Researcher: The target is a zinc-binding protein from Bacteria candidate phyla.

Target sequence: MYQDKTLKCRDCGQDFTWTAGEQDFFAQKGFDKPPIRCHDCRKKKKSQHQTPQDKPTGELFEITCSSCGKKSEVDFKPRGQDEILCSNCFAAKHG

Starting binder sequence: QKKKNDDDIIEEFLRLADRVIEDYREMVEELRRSRNSASARRLQLELDEFMDIFIDIGEAYAEENPEVAGLFQEFVEKLLALQ

Modeller: All structures and binding effects discussed here are computed, not measured.

Researcher: What's the predicted effect of L80K on binding to the target?

Modeller: Negative. Leu80, in the binder's third helix, rests against the target's Gln50. Lysine replaces that nonpolar side chain with a flexible, charged one, but the variant has no reliable pose to show why this hurts here. The starting design remains the current lead.

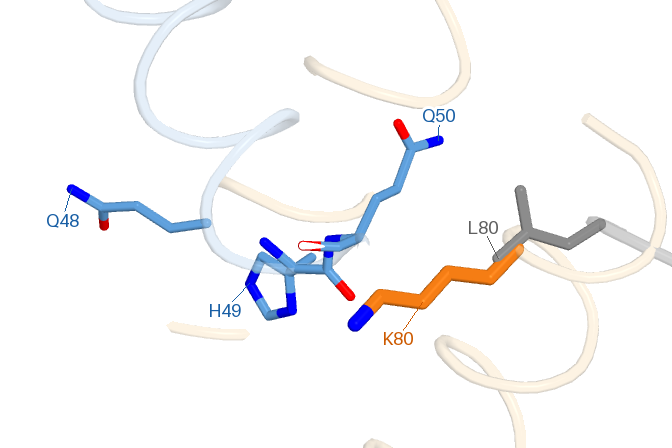
L80K overlaid on the earlier pose near target Gln48, His49 and Gln50, with the old side chain gray, the new one orange and target residues blue. In every panel, a dashed line is a polar contact in that particular model; only those that persist from model to model count as bonds in the text.

Researcher: Could D23Y/M51R/A60R cost the binder some of its grip?

Modeller: Yes, the predicted grip loosens, so the current lead stays. The binder's Asp23 lies against target Lys29, Met51 against target Lys46, and Ala60 just grazes target Ile36. Removing an acid and adding arginines may suit this positively charged surface poorly, but with no dependable pose, no single substitution can be blamed.

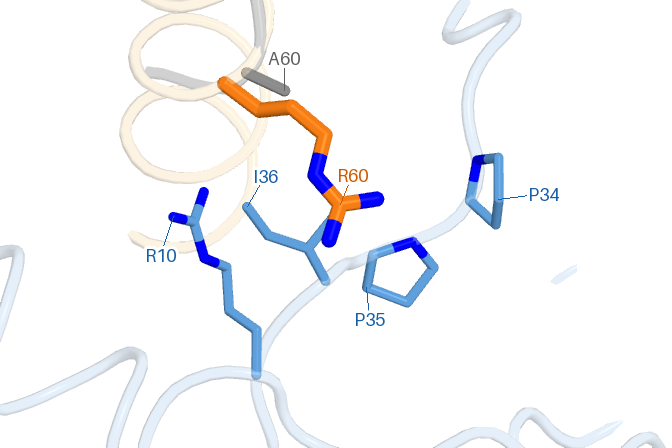
A60R overlaid on the earlier pose near target Arg10, Pro34, Pro35 and Ile36.

Researcher: If the binder carried F50M, would its binding get stronger?

Modeller: Yes, it is predicted to strengthen, making this the current lead. Phe50, in the second helix, packs against the target's Phe25, Lys29 and Phe31. Methionine keeps Phe25 and Lys29 but lets go of Phe31. The binder's Glu46 and Glu49 now reach Phe25, and Glu46 pairs with Lys29, although contacts with target Asp75 and Phe90 are lost. A flexible side chain may let the helix settle closer than a rigid ring does.

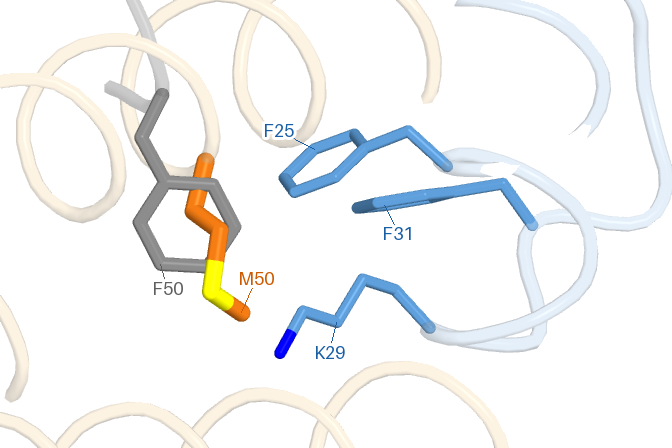
F50M with target Phe25, Lys29 and Phe31.

Researcher: What's L16M likely to do to binding?

Modeller: Likely enhance it, so it joins the current lead. Both side chains pack from the first helix onto the target's Phe31. Elsewhere, the binder's Arg35 gains a backbone hydrogen bond with target Leu85, and Arg32 and Ala40 meet target Gly80 and Phe76, while Gln73 loses its hydrogen bond to target His49. The local contact alone doesn't explain the gain.

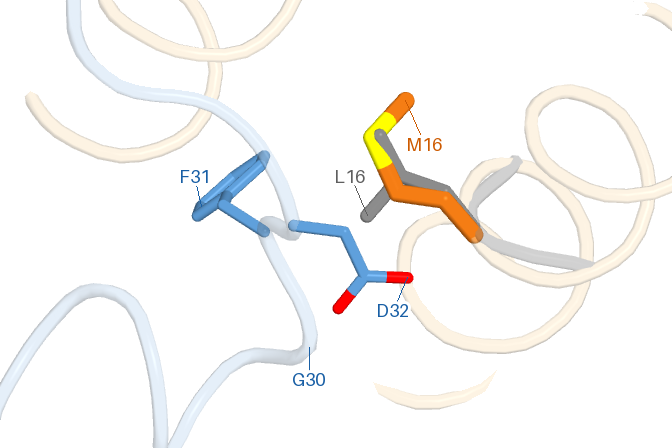
L16M, with the old binder overlaid on the new pose, beside target Gly30, Phe31 and Asp32.

Researcher: What's the predicted effect of E59D?

Modeller: Negative, and strongly so; the current lead is unchanged. Glu59, in the binder's second helix, forms salt bridges with the target's Arg37 and Lys45. Aspartate keeps the charge but is one carbon shorter, so it may struggle to reach both. The variant's pose is too uncertain to confirm that.

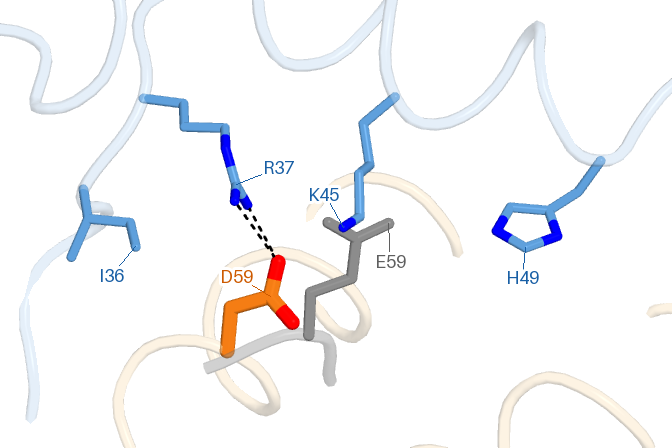
E59D with target Ile36, Arg37, Lys45 and His49.

Researcher: Could V76I weaken the binder's hold?

Modeller: No, the modelled hold stays about as before, and valine is retained. Val76, in the third helix, only brushes the target's His49, whereas the larger isoleucine packs against it. The binder's Asp52 also gains a salt bridge to target Lys43, while Arg32 leaves target Gly80. Extra contact does not always bring a net gain.

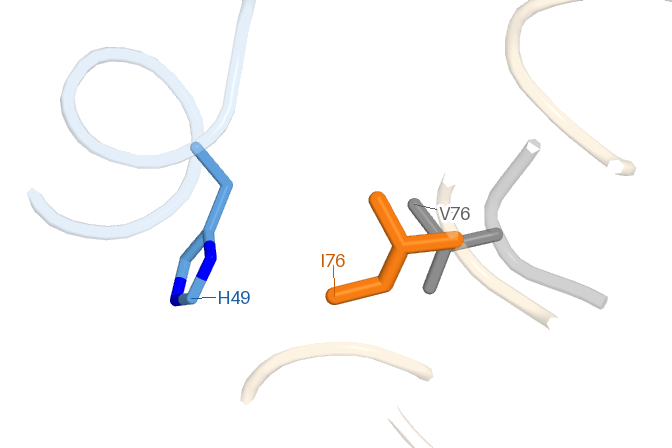
V76I with target His49.

Researcher: With I53L/F54V/I55H, would binding get stronger?

Modeller: No, it is predicted to weaken instead, so the current lead stands. In the second helix, Leu53 keeps isoleucine's contacts with the target's Phe25, Phe26 and Phe31 and adds Arg42. Val54 still touches Phe31, though it is smaller than phenylalanine. His55 keeps target His49 but loses the packing Ile55 has against Lys45 and Lys46. Thinner nonpolar packing may outweigh a new salt bridge from binder Asp48 to Lys46, but the substitutions' effects can't be separated.

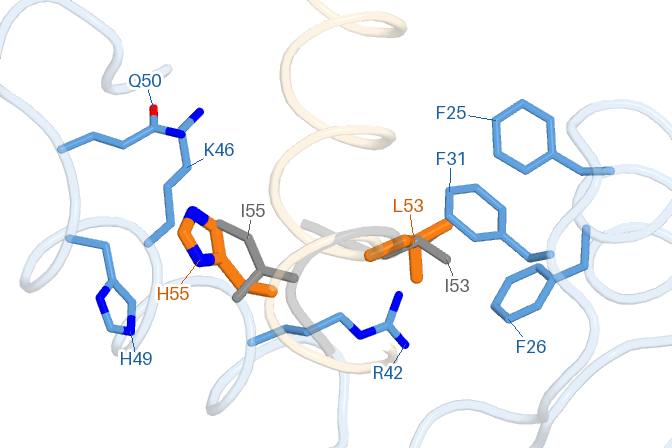
I53L and I55H with target Phe25, Phe26, Phe31, Arg42, Lys46 and His49.

Researcher: What's E63R likely to do?

Modeller: Likely diminish binding a great deal, so it is dropped. The binder's Glu63, late in the second helix, forms a salt bridge with the target's Arg10. Reversing the charge presumably turns attraction into repulsion, and no credible pose emerges.

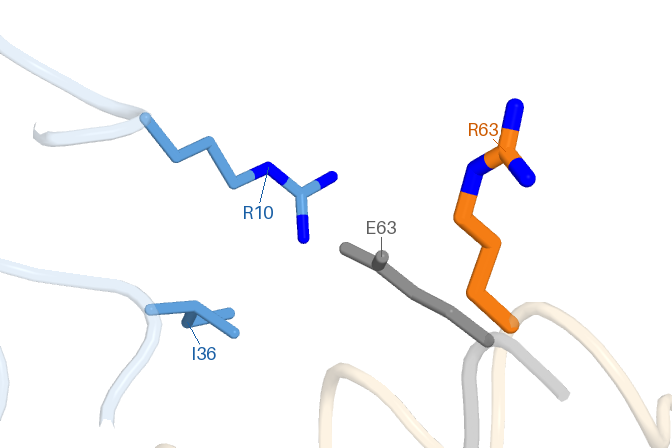
E63R overlaid on the earlier pose near target Arg10 and Ile36.

Researcher: What's the predicted effect of A60S/L80K?

Modeller: Neutral, and neither is carried forward. Ser60 sits against the target's Ile36 much as alanine does, consistent with their similar size. Lys80 trades leucine's packing on target Gln50 for glancing contact with His49, Gln50 and Thr51. Lysine is tolerated in this combination, so its earlier penalty seems to depend on the surrounding sequence.

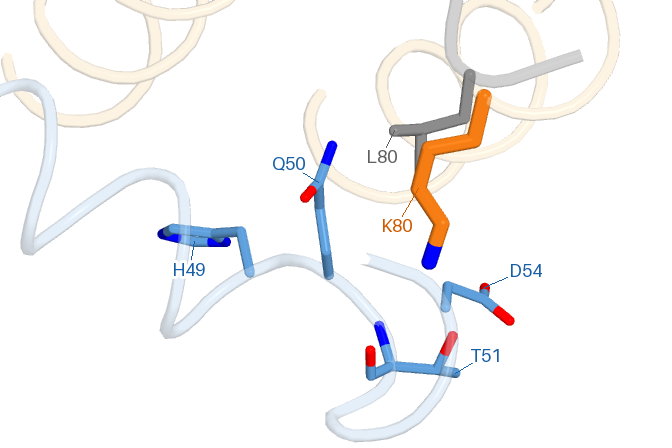
L80K with target His49, Gln50, Thr51 and Asp54.

Researcher: Could I55Y/E59R cost the binder some grip?

Modeller: Yes, the predicted grip loosens sharply, and the current lead stays. Tyrosine adds bulk where the binder's Ile55 fits against target Lys45, Lys46 and His49. Arginine puts a positive charge where Glu59 pairs with target Arg37 and Lys45. Crowding and repulsion are both plausible, but there is no trustworthy pose to distinguish them.

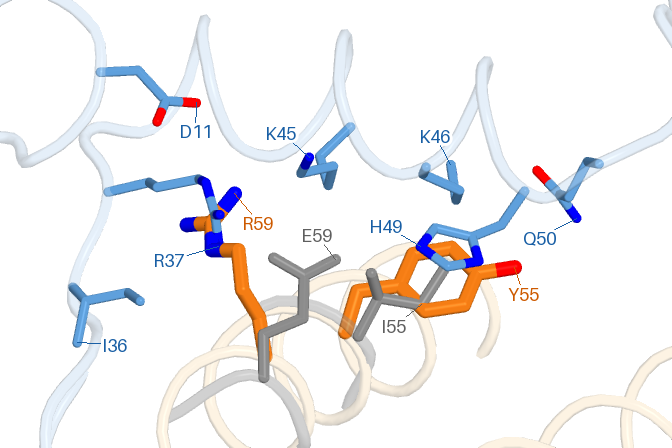
I55Y and E59R overlaid on the earlier pose near target Arg37, Lys45, Lys46 and His49.

Researcher: If the binder carried E59D/L80K, would it bind more strongly?

Modeller: No, predicted binding stays about the same, so the pair is set aside. Asp59 keeps the salt bridge to the target's Arg37 but loses Lys45. Lys80 leaves target Gln50, packing on His49 and hydrogen-bonding to its backbone. Since E59D alone does so badly on the same lead, Lys80 appears to compensate, perhaps by securing the same stretch of target helix.

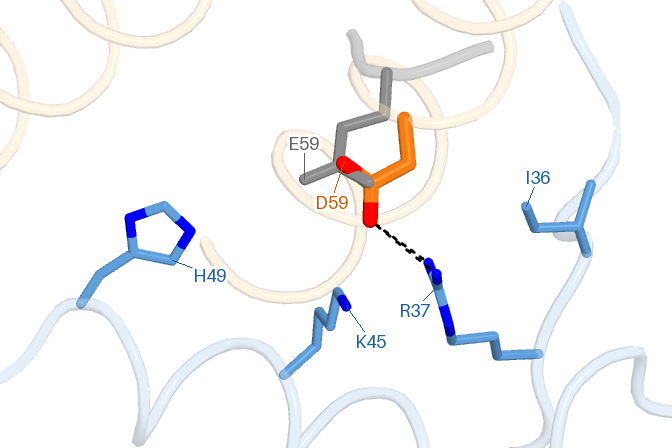
E59D with target Ile36, Arg37, Lys45 and His49.

Researcher: What's the likely result of D23E?

Modeller: Likely enhanced binding, and it becomes the current lead. Asp23, in the first helix, already forms a salt bridge with the target's Lys29. Glutamate keeps it and also packs against the lysine, probably thanks to its extra carbon. The binder's Met27 joins in on Lys29, while Asp56 and Glu63 gain polar contacts with target Arg37.

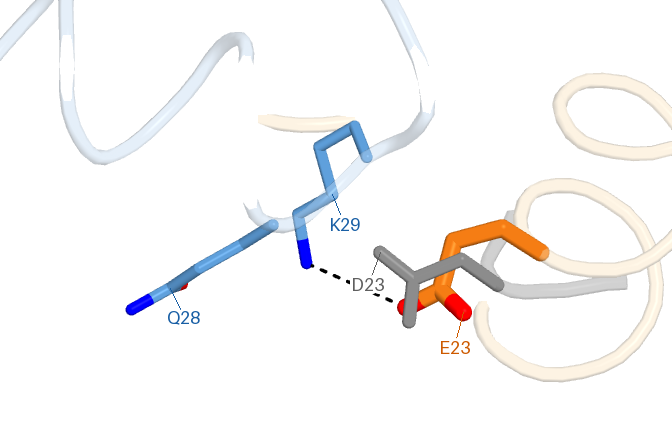
D23E with target Gln28 and Lys29.

Researcher: What effect is predicted for R41H/D52F/Q73L?

Modeller: Negative, by a wide margin, so none is kept. The binder's Arg41 pairs with target Asp75 and packs on Phe76, Asp52 pairs with target Lys46, and Gln73 only skims target His49. Histidine and phenylalanine would probably forfeit those salt bridges, but the variant can't be placed reliably, and each substitution's share is unknown.

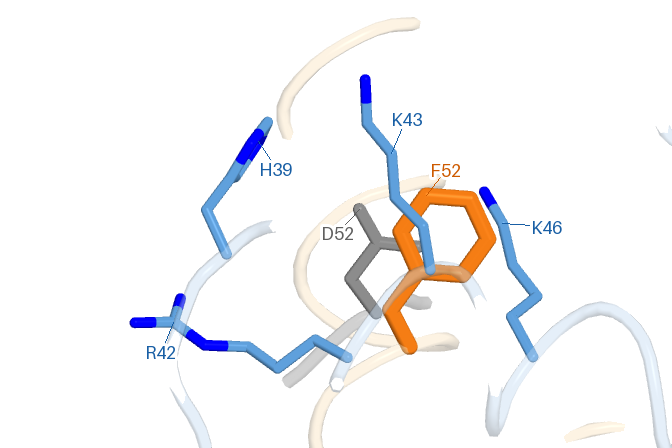
D52F overlaid on the earlier pose near target His39, Arg42, Lys43 and Lys46.

Researcher: Could E49M/D52E/L80K loosen the binder's grip?

Modeller: No, the predicted grip tightens, and all three enter the current lead. Met49 keeps glutamate's packing on the target's Phe25, giving up a salt bridge with Arg42 but removing a like charge near Glu22. Glu52 still packs on target Lys46, while its salt bridge shifts from there to Lys43. Lys80 exchanges target Gln50 for a hydrogen bond to the His49 backbone and a salt bridge with Asp54. Some contacts with target Phe76 and Arg79 disappear. Better charge matching may explain the gain, which belongs to the set as a whole.

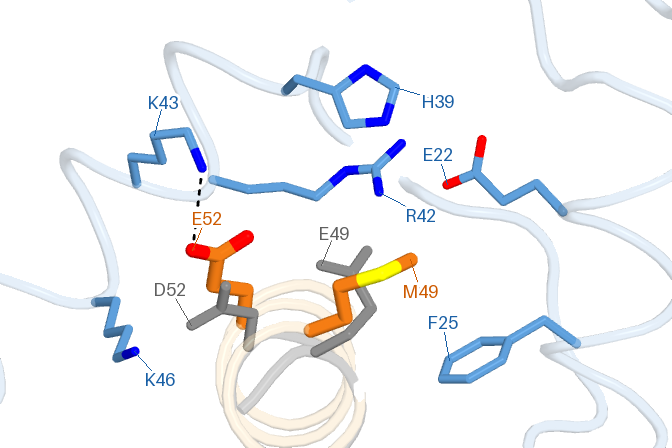
E49M and D52E with target Glu22, Phe25, Arg42, Lys43 and Lys46.

Researcher: Would L45R/A62I make binding stronger?

Modeller: Yes, it is predicted to get stronger, and the current lead takes both. These second-helix positions make no lasting contact with the target before or after. Elsewhere, the binder's Gln44 and Ile57 gain packing on target Phe76 and Phe26, and Glu59 pairs with Arg37, while salt bridges to target Lys29 and Lys33 are lost. The effect may be indirect, through how the helix sits, but the contacts don't establish a cause.

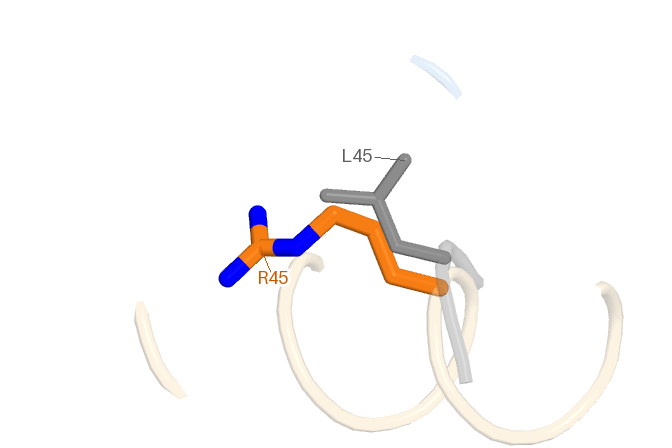
L45R, with no target residue close enough to be drawn.

Researcher: What's Y61Q likely to do to binding?

Modeller: Likely diminish it severely, so tyrosine stays. The binder's Tyr61 hydrogen-bonds to the target's Asp32 and packs against both Asp32 and Lys33. Glutamine can form hydrogen bonds but lacks the broad ring, which suggests that shape and reach matter at this target loop. The variant gives no convincing pose to check.

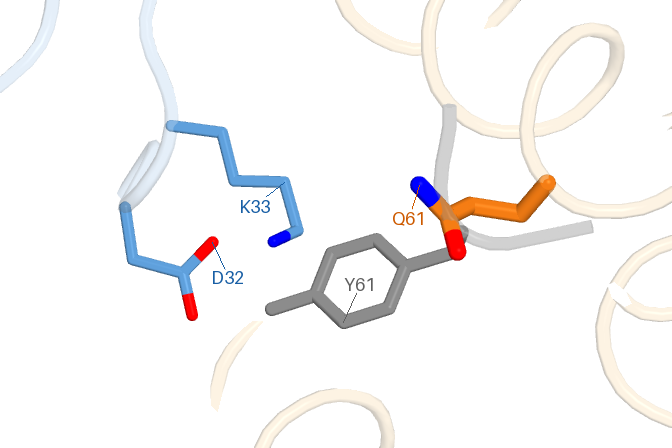
Y61Q overlaid on the earlier pose near target Asp32 and Lys33.

Researcher: What's the predicted effect of S39R?

Modeller: Neutral, so the current lead keeps serine. Neither side chain at this position, early in the second helix, engages the target consistently. The binder's Arg41 regains its salt bridge with target Asp75, without a clear benefit.

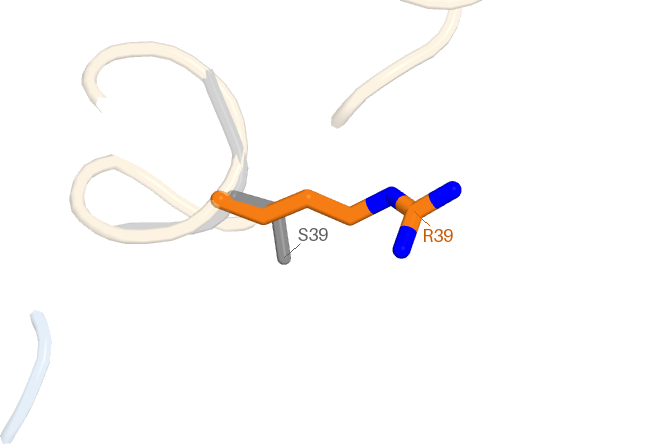
S39R, with no target residue near enough to be drawn.

Researcher: Which design comes out best overall?

Modeller: The one carrying L16M/D23E/L45R/E49M/F50M/D52E/A62I/L80K. It is predicted to bind far better than the starting design, and its interface is modelled with confidence.

Final sequence: QKKKNDDDIIEEFLRMADRVIEEYREMVEELRRSRNSASARRLQRELDMMMEIFIDIGEAYIEENPEVAGLFQEFVEKLKALQ

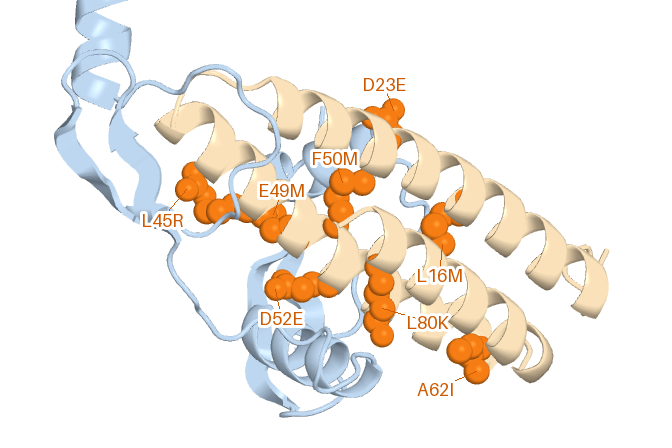
The whole final complex, with the target pale blue, the binder pale orange and the side chains that differ from the start as orange spheres.

Researcher: So what does this target want from a binder?

Modeller: The predictions favor a nonpolar patch bordered by acids, mostly on the binder's second helix. Binder Met16, Val20, Met49, Met50, Ile53, Phe54 and Ile57 cover the target's Phe25, Phe26 and Phe31, with flexible methionine preferred at 16 and 50. Binder Ile55 fits against target Lys45, Lys46 and His49, and Tyr61 supplies a ring and a hydrogen bond at target Asp32 and Lys33.

The target's basic residues favor acids with enough reach: binder Glu23 for Lys29, Glu52 for Lys43 and Lys46, Asp56 and Glu59 for Arg37, Glu59 also for Lys45, and Glu63 for Arg10. Binder Lys80 can engage target His49 and Asp54, though its value depends on context. Binder residues 35 to 44 add backbone hydrogen bonds with target Leu85 and packing on Phe76.

The predictions argue against reversing the charge at binder position 63, replacing Tyr61 with glutamine, or shortening Glu59 without compensation. More tentatively, since these changes only appear in combinations, they disfavor arginine at 59, phenylalanine at 52, and disturbing the nonpolar run from 53 to 55.